The target is the glycine cleavage system transcriptional repressor from Rhodanobacter.

Target sequence: MLIQTLTPSSQAPLLGLARRIADAGCNLSDARVSSLGDDTSLMLLATGAWDAVAKLETALAKLGRDEAIHLVHYRTEPREPSGNLLPYLVEVVAADRPGILVQIVEFFSRLQISVEQLSSMRYQAMQTGAAMFQAQFTVGIPAELHIAAVRDDFLEFCDGLNLDAIMDPVKF

Starting nanobody, numbered sequentially along the chain: EVQLVESGGGLVQAGGSLGLSCSASGLTGPIIYSGWYRQAPGKQREFVARIRSSGRISYADTVKGRFTISRDNAKNTVYLQMNSLKPEDTAVYYCSSYIMRRGEYWGQGTLVTVSS

The two are predicted to dock like this:
């Protein structure tokens, strides 16, 4: 079962959700917590037997009412590990401007490269005072693609847009 | 810890040449770009040259044709060859490297003085 909520950070119900998952007899198998501005996003994956998942659904409906929290939850399938996606790390740094992120994601989409994780931020470079953009990706590259060619094409694409970038394999 | 150390600064006459190097140690990941900046007294630090992980090179207009950036990846060292030096090139020269997932690091600077 996938569970999602967005709340003010002071109301983020991480402990309350984790307790209810355990109390229902489910296991918390994956969790994502992101704070953006004054709000916190939670995304949790709970697994368990059919009856444990049903108990959790009831407990979550009650929690949403009692805490006045908007909870989105639904049953989902385990992801099949049959895809041959090779994990790569990507980082892009540039002078800030509109449209950088959409340009990068369009490149990945054209090659059917999956974006597994993305974080980005804007900052002011301390030494130069320049407004900067930084983004970090974890991507899955289809194994049938020629990885060296994909990396070279990506770096050339970034160079043409005046973006400083790297694409490197995930090291375990 | 990541450390960048510049060397090769000094006094040189106008029209002369000087080679700078920047040695990196303690690297914890790949370098996205390396570059050189300079700061004259009373001025803001300004861009001089950059070399990207792709090998693409960029120069400030004021140094194009006179300065050459290069790198030796085996030695984790970046070089700046400065030719046809002018008194206006007098500054503290800083190297920088942006390390993947760690951000930008700076050296302590090396003084270049160009006398007329």
């Amino acid at each position: 079962m996938l569970i999602q909520t967005l709340t003010p950070s002071s109301q983020a119900p991480l402990l309350g959700l984790a307790r209810r998952i355990a109390d229902a007899g489910c296991n918390l198998s994956d969790a994502r917590v992101s704070s953006l501005g004054d709000d916190t996003s939670l995304m949790l994956l709970a697994t368990g037997a059919w009856d444990a998942v049903a108990k959790l659904e009831t407990a979550l409906a009650k929690l949403g009412r009692d805490e006045a929290i908007h909870l989105v939850h639904y049953r989902t399938e385990p992801r099949e590990p049959s895809g041959n996606l090779l994990p790569y790390l990507v980082e892009v740094v540039a002078a800030d401007r509109p449209g950088i992120l959409v340009q990068i994601v369009e490149f990945f989409s054209r090659l059917q490269i999956s974006v597994e994780q993305l974080s980005s931020m804007r900052y002011q470079a301390m030494q130069t005072g320049a407004a900067m953009f930084q983004a970090q990706f974890t991507v899955g590259i289809p194994a049938e693609l020629h990885i060296a060619a994909v990396r070279d094409d990506f770096l050339e694409f970034c160079d043409g847009l005046n973006l400083d970038a790297i694409m490197d394999p995930v090291k375990f | 810890e990541v450390q960048l150390v510049e060397s090769g600064g000094g006094l040189v006459q106008a029209g002369g040449s000087l080679g700078l190097s920047c040695s990196a140690s303690g690297l914890t990941g790949p370098i996205i770009y390396s570059g050189w900046y300079r700061q004259a007294p009373g001025k803001q630090r300004e861009f001089v040259a950059r070399i990207r992980s792709s090998g693409r090179i960029s120069y400030a207009d004021t140094v194009k044709g006179r300065f050459t950036i290069s790198r030796d990846n085996a030695k984790n060292t970046v070089y700046l060859q400065m030719n046809s030096l002018k008194p206006e090139d007098t500054a503290v020269y800083y190297c920088s490297s942006y390390i993947m997932r760690r951000g930008e690091y700076w050296g302590q600077g090396t003084l270049v003085t160009v006398s007329s």

Every structure and outcome here is a computed prediction, untested by experiment.

So here's the deal with the I31T, I32V, R56L mutant: it is predicted to bind better than the starting design. In CDR1, the smaller Val32 lets go of the target's Glu91 but stays against Asp164, Ala165 and Ile166, while binder position 31 remains peripheral. In CDR2, Leu56 rests on the target's Asp159 without arginine's hydrogen bond to that backbone. The binder's Pro30 newly reaches target Asp168, so CDR1 may settle more comfortably. All three swaps carry forward as the running best.

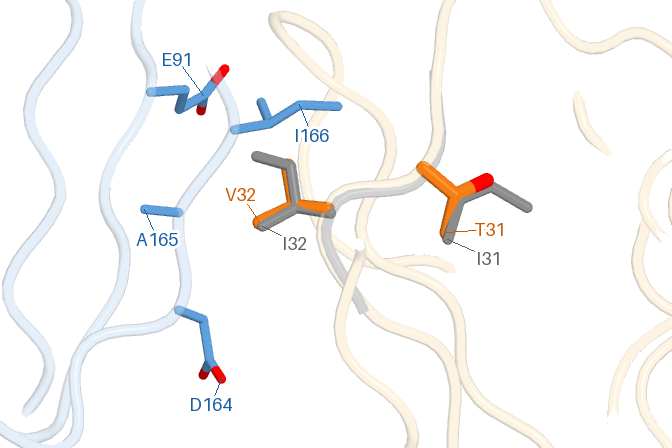
I32V and I31T near target Glu91, Asp164 and Ile166, with old side chains gray, new ones orange and target residues blue. Only one of the repeated predictions is pictured each time, with dashes for its possible hydrogen bonds; the description keeps to bonds found in a majority of the models.

The S54R, L56I, Y98N mutant is expected to lose much of the running best's affinity. It has no reliable placement on the target. Previously, CDR2's Ser54 hydrogen-bonds to target Asp159 beside Leu155, and CDR3's Tyr98 bonds to target Glu91 while covering Val93. Arginine may be too bulky for the first spot, and asparagine too short for the second.

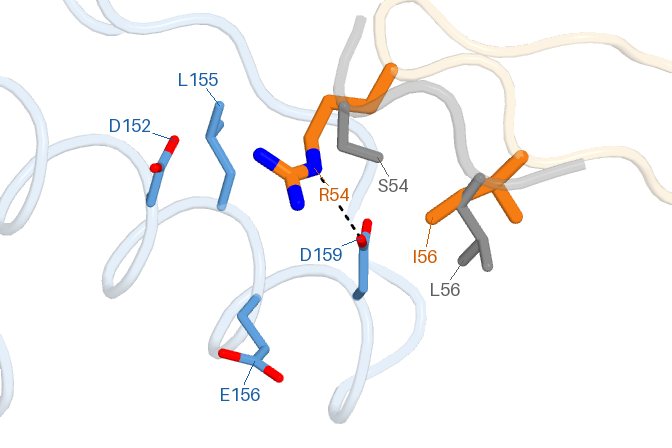
S54R and L56I beside target Leu155, Glu156 and Asp159.

With I57L and S58I, the modelled association seems to improve. Neither CDR2 position touches the target consistently, before or after, so the contacts do not explain the gain. Both swaps join the running best.

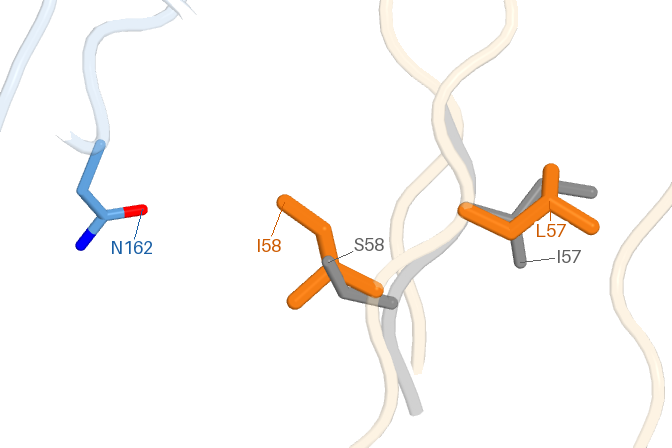
S58I and I57L, shown with target Asn162.

Once T31I, R52H and R101Y are in the sequence, predicted affinity is far lower, and no convincing complex emerges. In the running best, CDR2's Arg52 forms salt bridges with target Asp159 and Asp164 and a hydrogen bond to Asn162. Histidine, shorter and mostly neutral, probably cannot serve this acidic patch, though the CDR1 and CDR3 swaps may contribute.

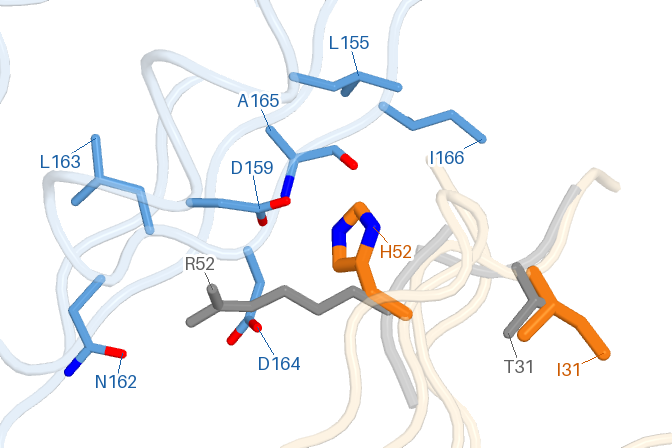
R52H and T31I overlaid on the earlier pose, with target Asp159, Asn162, Asp164 and Ile166.

The R50K, R101Y mutant is predicted to bind about as well as the running best. In CDR2, lysine keeps the positive charge and the salt bridge to target Asp164. In CDR3, Tyr101 preserves arginine's contact with target Leu89 and its backbone hydrogen bond to Glu91, adding packing against Glu91 and Gln136 and a bond to the Phe137 backbone. The binder's Tyr98 also bonds to target Gln134. Extra contacts bring no net benefit here, and neither swap is kept.

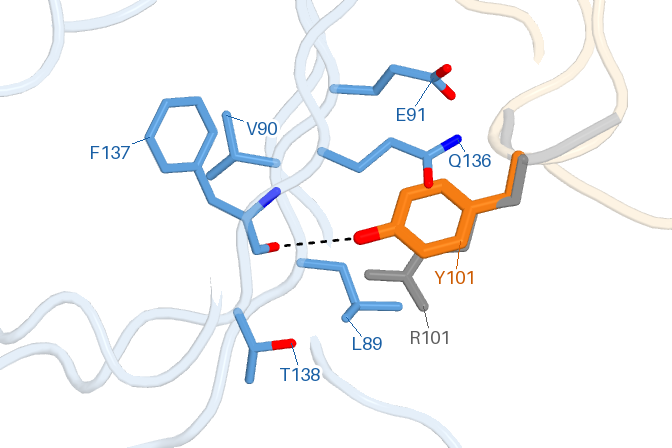
R101Y among target Leu89, Glu91, Gln136 and Phe137.

The P30Y, V32I, R101Y mutant is expected to lose affinity sharply. In CDR1, Tyr30 adds contact with target Asp168 and Ile32 regains target Glu91, while the binder's Tyr101 sits as in the previous mutant. However, binder Arg52, Ser53 and Met100 stop packing against target Asp164, Ile166 and Asp168, respectively. Since R101Y is tolerated alongside R50K, the bulkier CDR1 may be levering its neighbors away.

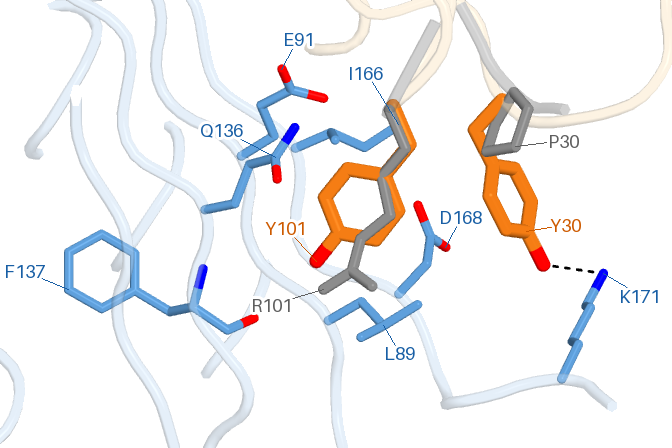
R101Y and P30Y with target Leu89, Gln136, Ile166 and Asp168.

With T31Y, Y33H and R101F, the computed association seems to deteriorate badly, leaving the binder's position uncertain. CDR1 gains a large ring where Thr31 only grazes target Ile166, and loses the tyrosine lying against target Asp164. CDR3 trades arginine for phenylalanine beside target Leu89. The effects cannot be separated.

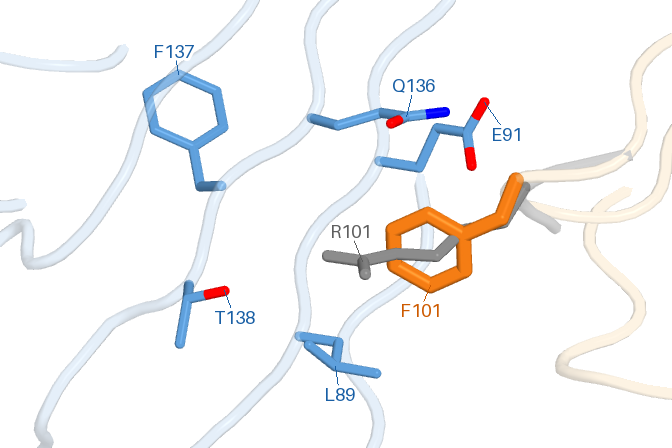
R101F superimposed on the earlier pose, near target Leu89, Glu91 and Gln136.

Once Y33R, R52M and L56R are in, expected affinity falls steeply, with no dependable pose. Methionine cannot reproduce the salt bridges from binder Arg52 to target Asp159 and Asp164. New arginines at binder positions 33 and 56 do not rescue the mutant, suggesting that placement matters more than overall charge.

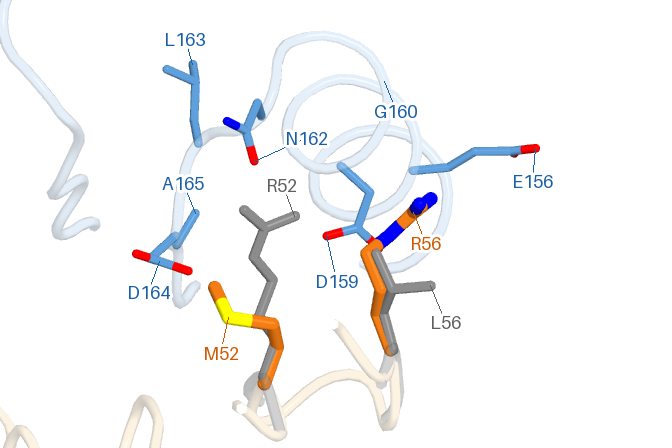
R52M and L56R laid over the earlier pose, with target Asp159, Asn162 and Asp164.

Here's the deal with L56P, I58T and Y98W: predicted binding is far worse. The complex is too uncertain to read new contacts from. Proline may distort CDR2 beside target Asp159, while tryptophan lacks the hydroxyl that binder Tyr98 can offer target Glu91. The mutant also gives up the recently adopted Ile58.

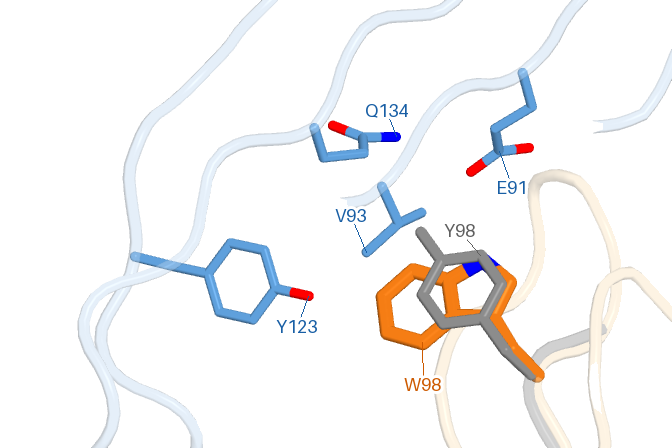
Y98W placed on the earlier pose, among target Glu91, Val93, Tyr123 and Gln134.

The S53L, S54W, M100V mutant is predicted to lose a great deal of affinity, and finds no settled position. The original CDR2 serines hydrogen-bond to the target's Ala165 backbone and Asp159, a close polar fit that large hydrophobes probably spoil. In CDR3, valine likely cannot match methionine's reach across target Leu89, Val90, Glu91, Ile166 and Asp168.

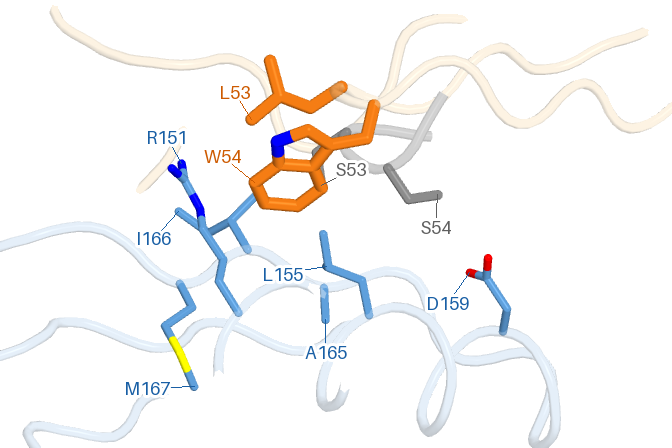
S54W and S53L near target Leu155, Asp159, Ala165 and Ile166.

With S53F, Y98H and M100F, the modelled association seems to weaken severely. Without a trustworthy pose, only the old contacts offer clues. Rigid rings replace a small serine beside target Ala165 and a flexible methionine lying across the target's strands. Histidine may also fall short of target Glu91.

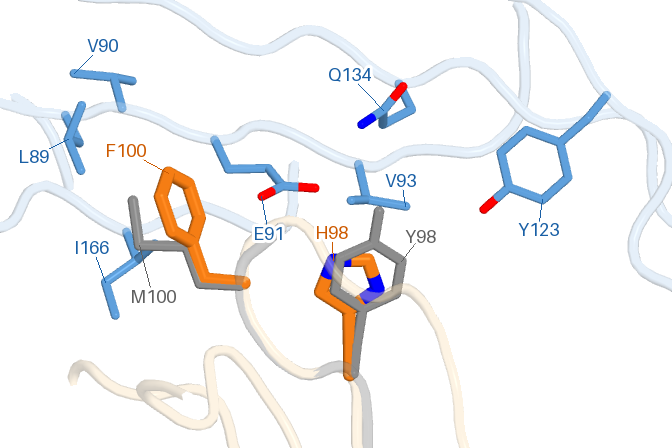
M100F and Y98H overlaid on the earlier pose, with target Leu89, Glu91, Val93 and Ile166.

Once Y33W and I58K are in the sequence, computed affinity is lower. In CDR1, tryptophan leans on target Asp164 as tyrosine does, and in CDR2, Lys58 just brushes target Asn162. So little changes that the contacts leave the decline unexplained.

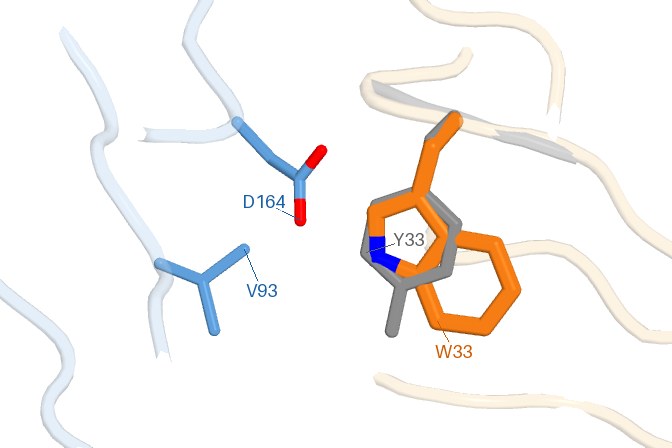
Y33W beside target Val93 and Asp164.

The P30Y, V32L, Y98K mutant is predicted to bind much worse, and cannot be placed with confidence. Lysine could in principle pair with target Glu91, but lacks the ring that binder Tyr98 lays against target Val93. CDR1 positions 30 and 32 again grow together, so crowding near target Ile166 is also plausible.

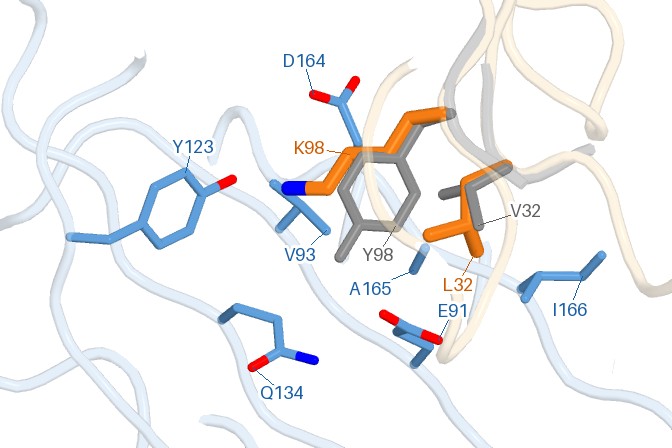
V32L and Y98K superimposed on the earlier pose, near target Glu91, Val93, Asp164 and Ile166.

The Y33W, R52Y mutant is expected to shed much of its affinity, with no clear binding arrangement. Because Y33W retains a pose when paired with I58K, suspicion falls on R52Y. A neutral ring cannot form arginine's salt bridges to target Asp159 and Asp164.

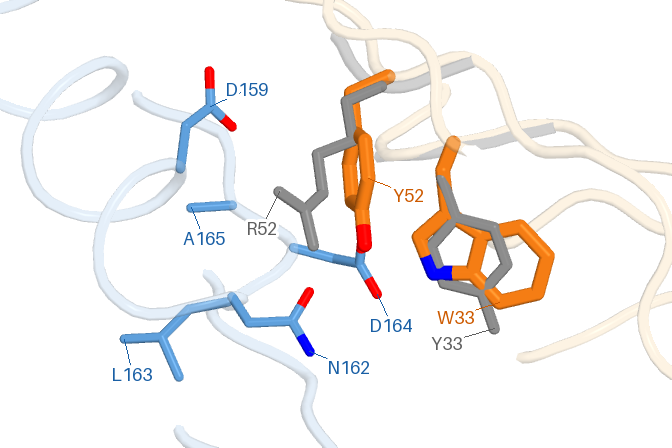
R52Y and Y33W laid over the earlier pose, with target Asp159, Asn162 and Asp164.

With S53G and I58M, the predicted association seems to deteriorate. In CDR2, glycine loses serine's hydrogen bond to the target's Ala165 backbone and its contact with Ile166, while binder Met58 only skims target Asn162. The binder's Val32 trades target Ile166 for Glu91, and its Arg101 leaves target Leu89. Serine may therefore help align the wider interface.

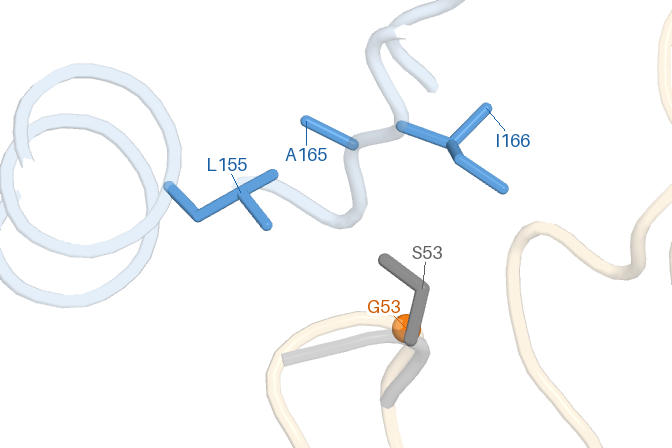
S53G beside target Leu155, Ala165 and Ile166.

Once Y33F, S53G and I58N are in, modelled affinity is far lower. CDR1's Phe33 holds target Asp164 and adds Val93, while binder Asn58 makes no lasting contact. Glycine again lacks the bond to target Ala165, and binder Val32 and Met100 come off target Ile166 and Asp168, respectively. The recurring losses support an anchoring role for the binder's Ser53, without explaining the larger drop.

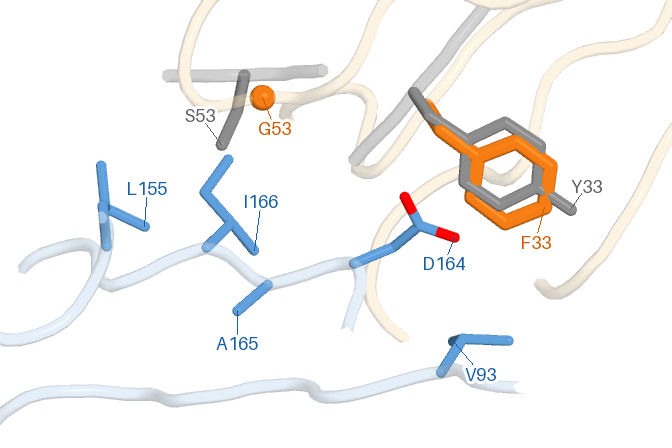
Y33F and S53G with target Val93, Asp164, Ala165 and Ile166.

The best design overall carries I31T, I32V, R56L, I57L and S58I. It is predicted to bind far better than the start, with moderate confidence in its modelled interface.

Final sequence: EVQLVESGGGLVQAGGSLGLSCSASGLTGPTVYSGWYRQAPGKQREFVARIRSSGLLIYADTVKGRFTISRDNAKNTVYLQMNSLKPEDTAVYYCSSYIMRRGEYWGQGTLVTVSS

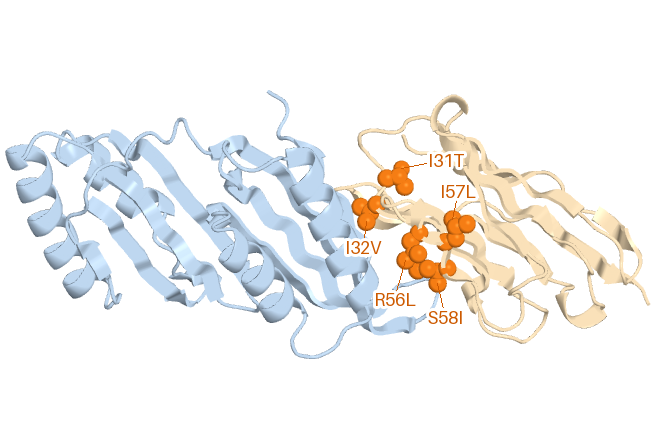
The whole final complex, with the target pale blue, the binder pale orange and side chains changed from the start as orange spheres.

For this target, the predictions favor well-placed positive charge against its acidic Asp159 and Asp164: arginine at binder position 52, and arginine or apparently lysine at 50. They favor small hydrogen-bonding serines at binder positions 53 and 54. Across the target's strands, they favor the binder's Tyr98 for its ring and hydroxyl and Met100 for its flexible reach, while position 101 seems to accept arginine or tyrosine. In CDR1, the preferred combination is compact Pro30, Thr31 and Val32 beside Tyr33. Framework Tyr37, Arg45 and Trp106 meet the target's loop at Gln127 and Thr128, but are never varied.

The binder's Leu56, Leu57 and Ile58 accompany the predicted gains, though none is tested alone and the latter pair makes no steady contact. The predictions argue against combinations that enlarge binder positions 30 and 32, remove Arg52, replace either serine, or exchange Tyr98 or Met100. They also caution against choosing a larger side chain merely because it touches more of the target.